A tryptophan just ahead of the active-site cysteines is the landmark of this site on thioredoxin, a small redox protein. Its broad aromatic ring lies beside a run of aspartates and glutamates that leads from a strand, through a loop and into a helix.

The target sequence is: MPKFLKNKDEFDTALSDAKAAKKWVVIDFTASWCGPCKMIAPKFEEMEKQFTNVAFYKIDVDDNDEVAEAQGISAMPTFKFFYDGVEEKSKTMKGANEAKLRSTLEEISK

The starting binder, a nanobody, is: QVQLVESGGGLVQAGGSLRLSCAASGLSFGILFMGWFRQAPGKEREFVAAILSRGRTFYADSVKGRFTISRDNSKNTQYLQMNSLKPEDTAVYYCAARDVQNRNRDIEYFYWGQGTQVTVSS

Modelled complex:
């Protein structure tokens, strides 16, 4: 199960750890009150088990509003991708589209 | 003891407006979420709007552009301005809040108000 990053320190550490390991990071920005977020959550967990060369995290926008605001989260779910400590904005995905999320993960896992 | 008290519900003609208020008392911890859910007869409770600790707002697609959530931090009170009301908006509206004690918990662990009826006639 992907770890929830609770604050900015955990967010920064997650990116730093992945950078040292030369791994992509995918972050699911979610909320317990978001229906589409709940529907895709099991698939995100499945993908973590499948794409073991990618670091998977979650951020609850209520619990970690500072990072969610800094990241410009305006819709949920939002999936953001990072490599080498830097956001890859062209891969940001808004909405609960499992096929698109899986396709992006396949692309970065090559 | 945390208590949430809704007010401002009532009967209104389609196209009309209502303003709901939710006053919170007994809050001893930082608030992460304040918001509204609604439940029509025979349906599941659904999310309507939220205002988070830093003032960012979120809305269900069905109410975007018509409803506005706001907050008076000095009174721990939130407001839902409902414009261009439709018969489909008829429901019991529930105020909800979440504090720092309930991080990573589902909505059943939120504080909930008693609900206020909104009825929109055609």
């Amino acid at each position: 199960m992907p770890k929830f990053l609770k604050n900015k320190d955990e967010f920064d550490t997650a990116l730093s750890d992945a950078k040292a390991a030369k791994k992509w990071v995918v972050i699911d920005f979610t909320a317990s009150w978001c229906g589409p977020c709940k529907m895709i959550a099991p698939k995100f967990e499945e993908m973590e088990k499948q794409f073991t060369n990618v670091a998977f995290y979650k951020i609850d926008v209520d619990d970690n509003d500072e990072v969610a605001e800094a990241q410009g989260i305006s819709a949920m779910p939002t999936f953001k991708f990072f490599y080498d400590g830097v956001e890859e904005k062209s891969k940001t995905m808004k909405g609960a589209n499992e096929a698109k999320l899986r396709s992006t993960l396949e692309e970065i896992s090559k | 003891q945390v208590q949430l008290v809704e007010s401002g519900g009532g009967l209104v003609q389609a196209g009309g407006s209502l303003r709901l208020s939710c006053a919170a008392s007994g809050l001893s911890f930082g608030i992460l979420f304040m918001g509204w859910f609604r439940q029509a007869p025979g349906k599941e409770r659904e999310f309507v709007a939220a205002i988070l600790s830093r003032g960012r707002t979120f809305y269900a697609d069905s109410v975007k552009g018509r409803f506005t959530i706001s907050r008076d931090n000095s009174k721990n009170t939130q407001y839902l301005q409902m414009n261009s009301l439709k018969p489909e908006d008829t429901a019991v509206y529930y105020c909800a809040a979440r504090d720092v004690q309930n991080r990573n918990r589902d909505i059943e662990y939120f504080y909930w108000g008693q609900g206020t009826q909104v009825t929109v006639s055609s």

All structures and outcomes here come from computational prediction, and none has been measured. Numbering runs sequentially along each chain, without an antibody scheme. Each candidate is built on and compared with the template, the best design so far. Edited residues always belong to the binder, and the partners they touch belong to the target, including the tryptophan, Trp33.

What comes of methionine in place of both Leu52 and Arg56, with glutamine in place of Phe110? In CDR2, Leu52 rests against Val61, Asp62 and Asp65, while Arg56 forms a salt bridge with Asp65, touches Ala68 and Glu69, and hydrogen-bonds to the Ile73 backbone. Phe110, in CDR3, lies against Trp33. The candidate underperforms badly in silico, with no reliable binding arrangement. Losing a charge pair and an aromatic contact together may explain it.

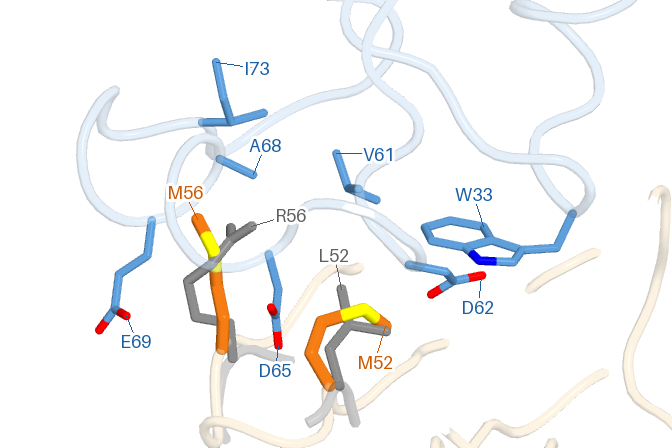
Methionines at binder positions 52 and 56 are shown with target Val61, Asp65 and Glu69, with old side chains gray, new ones orange and target residues blue. These views use one predicted model apiece and draw its polar contacts as dashes; the description keeps to bonds found in a majority of the models.

How does the design fare with alanine in place of Leu52 and phenylalanine in place of Arg54? Besides leucine's packing, this involves a CDR2 arginine that lies along Asp65 and Glu66 and pairs with Glu69. Predicted affinity decreases sharply, and the complex cannot be modelled with confidence. Alanine may leave a gap, and phenylalanine offers the acidic helix no charge.

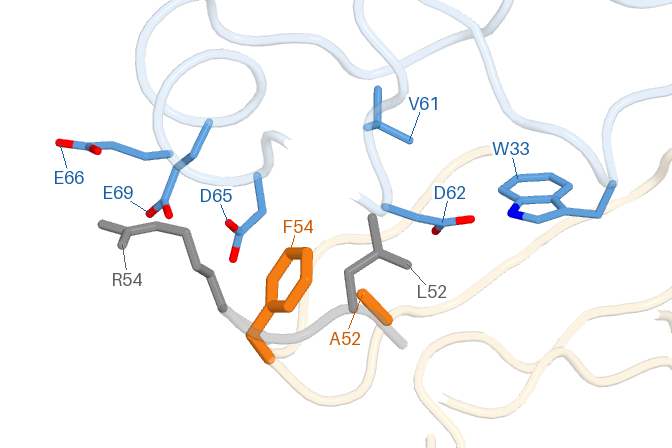
Binder Ala52 and Phe54 are shown with target Val61, Asp65, Glu66 and Glu69.

What about lysine in place of Arg103, a CDR3 residue that forms a salt bridge and a backbone hydrogen bond with Asp63? This candidate outperforms the template in silico and replaces it. Lys103 makes no lasting contact, but binder Arg105 now packs against Phe4 and Asp60, and binder Ala50 meets Trp33. Binder Arg98 loses its bridges to Asp60 and Asp62, and binder Asn104 its bond to Asp63. The benefit may come from rearranging the loop.

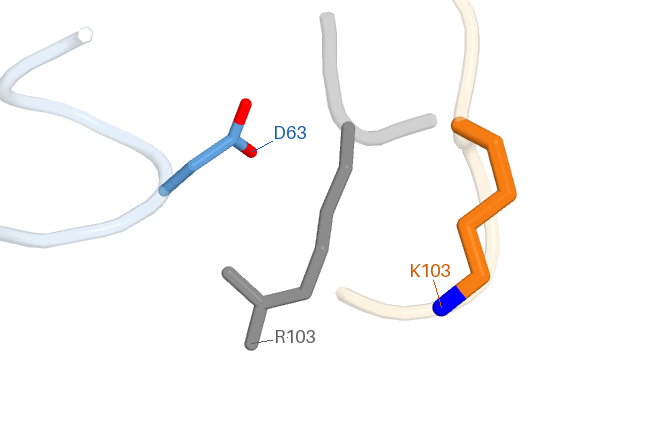
Lysine in place of binder Arg103 is shown with target Asp63.

Does tyrosine in place of Phe110, which leans on Trp33, make a difference? The two designs are about level by the score, so the template stays. Tyr110 hydrogen-bonds to Ser32 and Asp62, apparently an even trade for the ring contact.

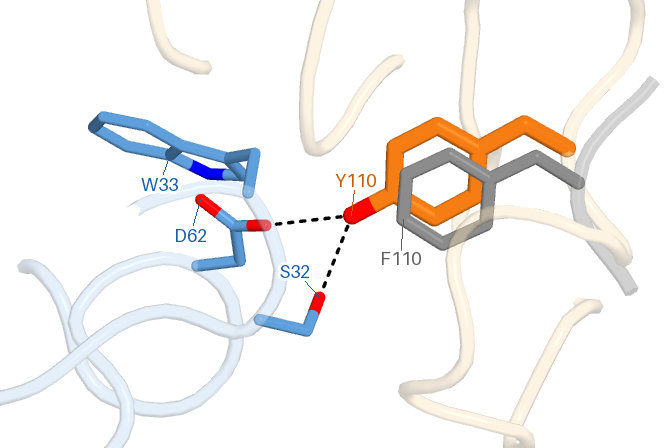
Binder Tyr110 is shown with target Ser32, Trp33 and Asp62.

What follows from tyrosine in place of Leu52 and serine in place of Arg98? The leucine now touches Val61 and Asp65, and the CDR3 arginine pairs with Asp63. The combination is computed to be strongly unfavorable, leaving no dependable placement. Crowding by the ring, the missing charge or both could be responsible.

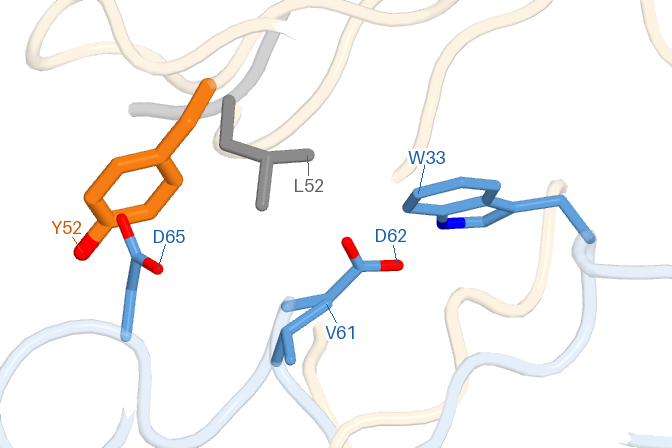
Binder Tyr52 is overlaid on the template's complex, with target Val61, Asp62 and Asp65.

What happens with glycine in place of Ser53, a CDR2 residue with no steady hold on the target? Predicted affinity increases, and the edit is carried forward. Glycine makes no contact either, but binder Arg54 gains a salt bridge with Asp65, while binder Ala50 leaves Trp33. A more flexible backbone may help the neighboring arginine settle.

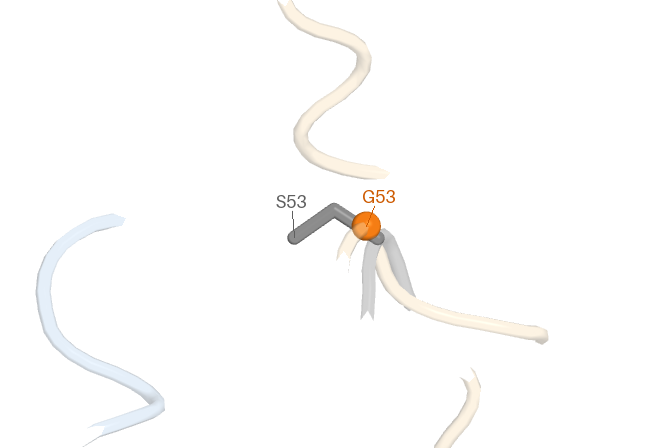
Glycine in place of binder Ser53 is shown, with no target residue near enough to draw.

How do phenylalanine in place of Leu52 and tyrosine in place of Arg105 compare? Leu52 touches Val61 and Asp65, while Arg105 packs against Phe4, pairs with Asp60 and Asp63, and makes a backbone hydrogen bond with Ser32. The candidate is far inferior by the score, and its docking is uncertain. Neither ring can replace the lost salt bridges, and either may fit poorly.

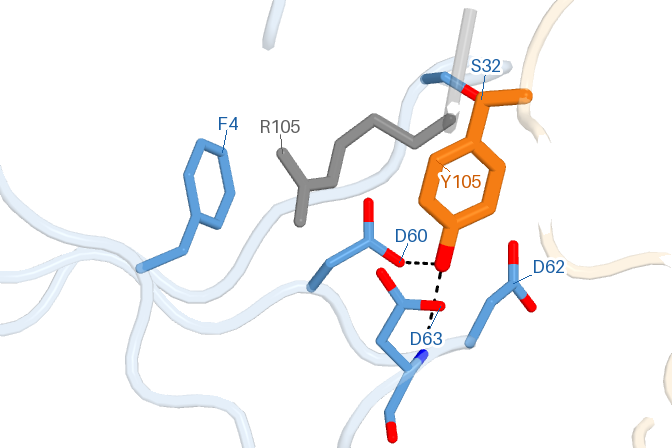
Binder Tyr105 is shown with target Phe4, Ser32, Asp60 and Asp63.

What is the effect of serine in place of Phe29 and aspartate in place of Gly30, two CDR1 positions that stand clear of the target? The pair is computed to be favorable and joins the template. Neither new residue engages the target, so contacts do not explain the gain.

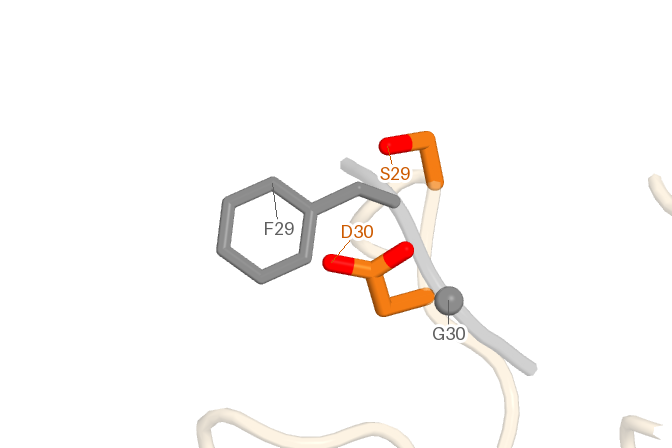
Binder Ser29 and Asp30 are shown, with no target residue in drawing range.

And aspartate in place of Asn104, which by now has no regular partner? Predicted affinity is essentially unchanged, and the edit is not kept. Asp104 also stays off the target, which probably makes its negative charge tolerable.

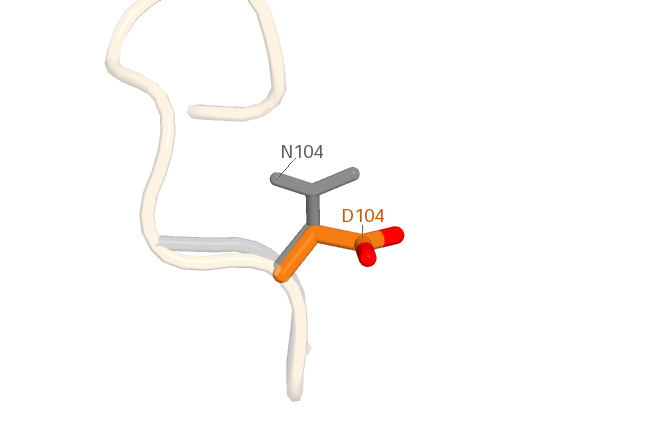
Aspartate in place of binder Asn104 is shown without any nearby target residue.

What do tryptophan in place of Phe58 and valine in place of Ile107 do? Phe58, in CDR2, covers Trp33, Ser74 and Met76, and Ile107, in CDR3, meets Ser32 and Trp33. The candidate roughly ties in silico, leaving the template as it is. Trp58 adds Ile73 and Ala75 to its partners, and Val107 keeps both of isoleucine's. Touching more residues brings no net gain here.

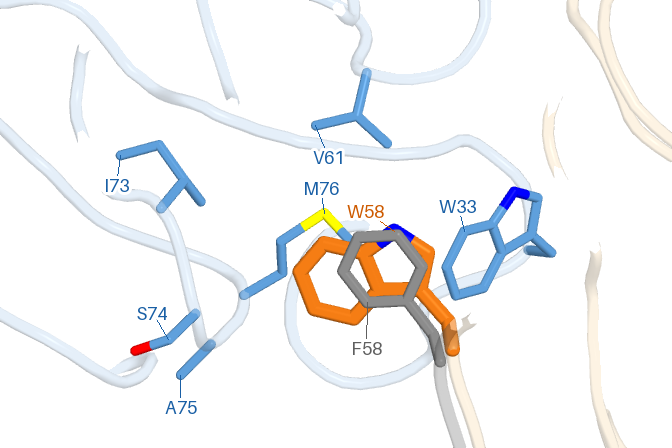
Binder Trp58 is shown with target Trp33, Ile73, Ser74, Ala75 and Met76.

What results from leucine in place of Phe33, methionine in place of Arg56 and isoleucine in place of Phe58? Binder Phe33, in CDR1, touches Trp33 and Asp62, Arg56 holds Asp65, Glu69 and Ile73, and Phe58 covers Trp33, Ser74 and Met76. Predicted affinity decreases steeply. The binder shifts: Leu33 keeps only Trp33, Met56 has no salt bridge, and Ile58 leaves the tryptophan for Val61, Ala75 and Met76. Binder Lys64 also comes near the like-charged target Lys94. Any of these changes could contribute.

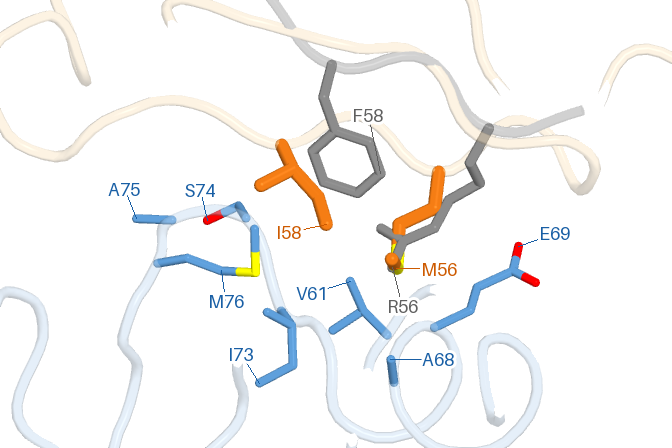
Binder Met56 and Ile58 are shown with target Val61, Ala68, Glu69 and Met76.

How does threonine in place of Ile107 fare against Ser32 and Trp33, the isoleucine's partners? It underperforms by a wide margin in silico. Thr107 holds neither contact. Similarly sized valine kept both, so polarity is the likelier problem.

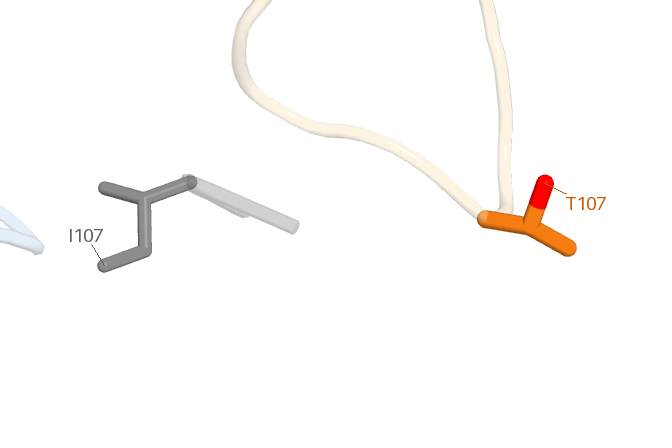
Binder Thr107 is overlaid with the earlier isoleucine, with no target residue close enough to draw.

What about isoleucine in place of Leu52, with leucine in place of both Arg56 and Phe110? The old residues touch Val61 and Asp65, the stretch from Asp65 to Ile73, and Trp33, respectively. By the score, this candidate is greatly inferior. Ile52 meets Val61 and Asp62, Leu56 reaches only Ala68, and Leu110 loses touch. Binder Arg54 and Arg98 also give up bridges to Glu69 and Asp63, and some new packing elsewhere seems unable to compensate.

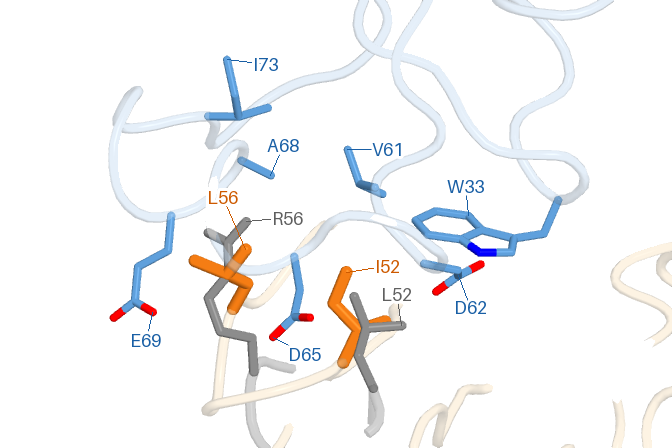
Binder Ile52 and Leu56 are shown with target Val61, Asp62, Asp65 and Ala68.

What changes with lysine in place of Arg105, which touches Phe4, Ser32 and Asp60 and pairs with Asp63? Predicted affinity decreases. Lys105 keeps the Ser32 bond and pairs with Asp60, but misses Phe4 and Asp63. Arginine's broad, flat tip probably spans partners that lysine cannot.

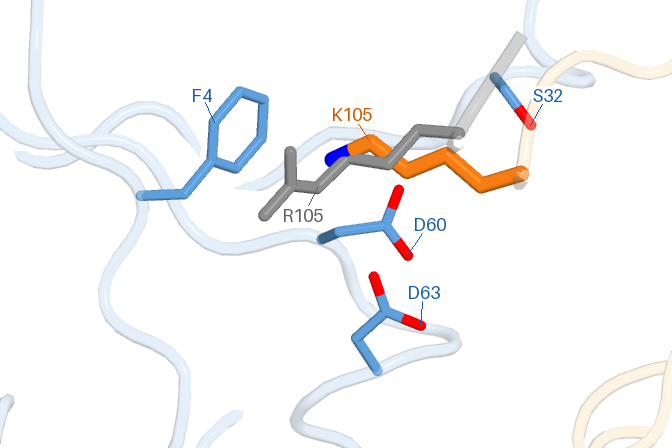
Binder Lys105 is shown with target Phe4, Ser32, Asp60 and Asp63.

What does isoleucine in place of Arg54 do, where the arginine lies along Glu66 and pairs with Asp65 and Glu69? The edit is computed to be highly unfavorable, and no credible complex emerges. Like phenylalanine earlier, it puts an uncharged, oily group against an acidic helix, the probable cause.

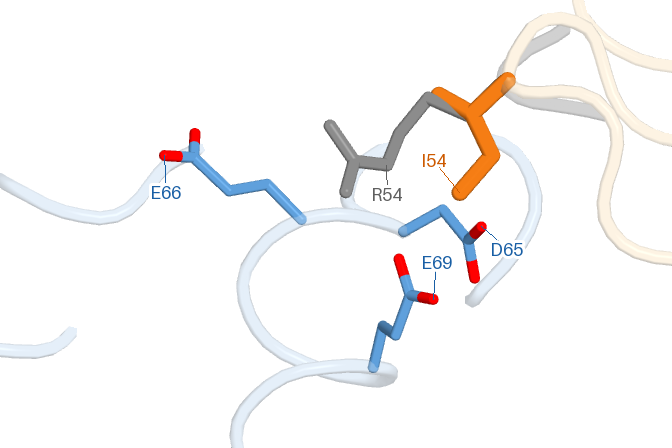
Binder Ile54 is overlaid on the template's complex, with target Asp65, Glu66 and Glu69.

How about asparagine in place of Arg105, the partner of Phe4, Ser32, Asp60 and Asp63? The candidate heavily underperforms in silico and finds no trustworthy fit. Asparagine lacks both the reach and the charge that lysine retained, which may explain the larger loss.

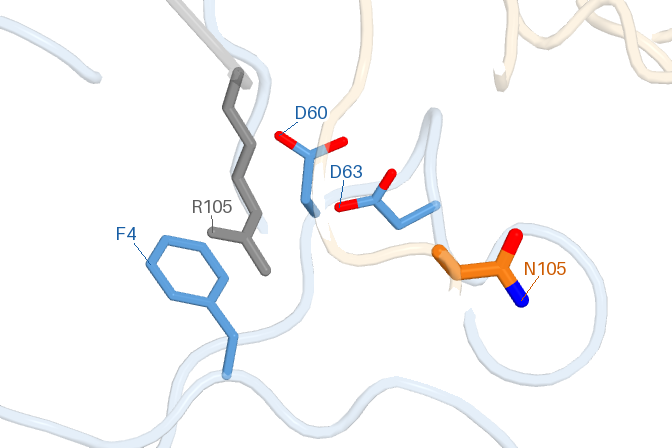
Binder Asn105 is overlaid on the template's complex, with target Phe4, Asp60 and Asp63.

What comes of histidine in place of Arg56, leucine in place of Arg105 and glutamate in place of Asp106? The arginines pair with Asp65 and Asp63, respectively, while Asp106 only grazes Ser32. There is a large decrease in predicted affinity, and the binder's position is unresolved. Removing two positive charges from an acidic site is a plausible reason, though the edits cannot be separated.

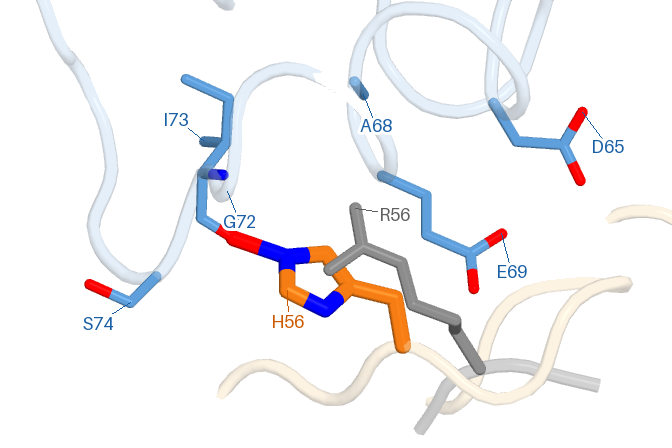
Binder His56 is shown with target Asp65, Ala68, Glu69 and Ile73.

What is the outcome of lysine in place of Phe33, whose ring meets Trp33 and Asp62? It is computed to be very unfavorable, with no convincing docking. Despite the acids nearby, this position seems to need a ring's packing more than a positive charge.

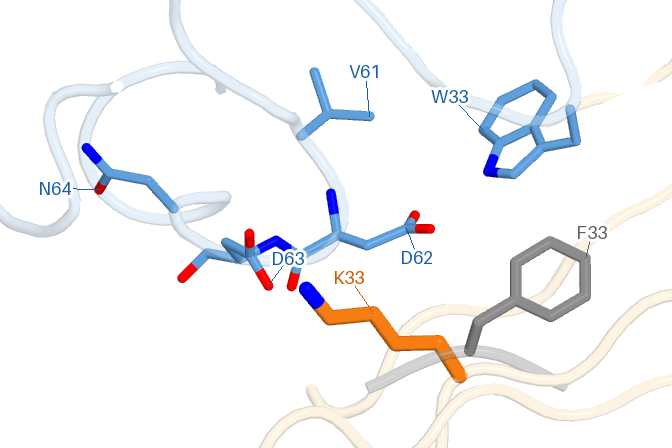
Binder Lys33 is overlaid on the template's complex, with target Trp33, Asp62 and Asp63.

How does CDR3 respond to serine in place of both Val100 and Tyr109, with tyrosine in place of Phe110? Only Phe110 has a steady partner, Trp33. The candidate is superior by the score and becomes the template. Tyr110 bonds to Ser32 and Asp62, and the serines stay off the target. Binder Leu32 gains Asp63 and binder Arg98 regains Asp60, while binder Arg54 loses its Asp65 bridge and binder Arg105 its Ser32 bond. Tyr110 alone was neutral on an earlier template, so the gain cannot be assigned to one edit.

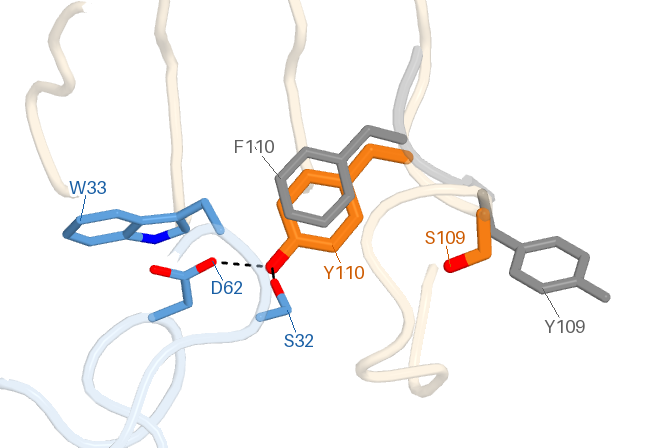
Binder Ser109 and Tyr110 are shown with target Ser32, Trp33 and Asp62.

This design is the best overall, far superior to the start by the score and with a confidently modelled interface. It carries Ser29, Asp30, Gly53, Ser100, Lys103, Ser109 and Tyr110.

Its sequence is: QVQLVESGGGLVQAGGSLRLSCAASGLSSDILFMGWFRQAPGKEREFVAAILGRGRTFYADSVKGRFTISRDNSKNTQYLQMNSLKPEDTAVYYCAARDSQNKNRDIESYYWGQGTQVTVSS

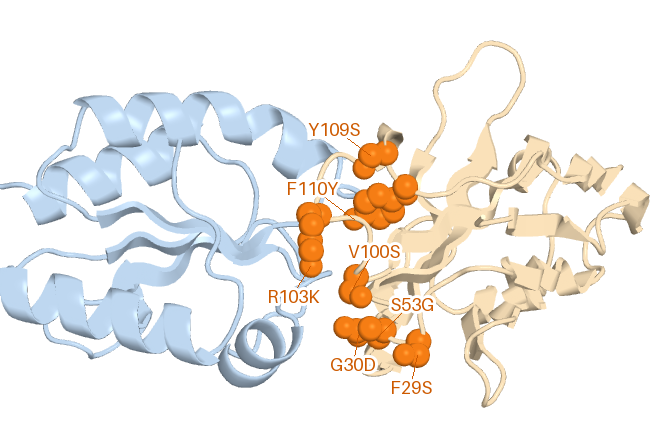
The whole complex is shown with the target pale blue, the binder pale orange and side chains that differ from the start as orange spheres.

The predictions favor a binder that surrounds target Trp33 with nonpolar side chains: Phe33, framework Phe37 and Phe47, an aromatic at 58 and an aliphatic at 107. At binder position 110, either phenylalanine's packing or tyrosine's hydrogen bonds will serve. For the target's acids they favor arginines, with binder Arg54 and Arg56 facing Glu69 and Asp65, and Arg98 and Arg105 facing Asp60 and Asp63. Binder Leu52, against target Val61, looks worth keeping, although it, Arg56 and Arg98 were only changed alongside other edits.

They disfavor lysine at binder position 33, threonine at 107, an oily residue at 54, and even a conservative swap at 105. The modelled gains come mostly from edits whose new side chains never hold the target, leaving the aromatic cluster and these four arginines in place.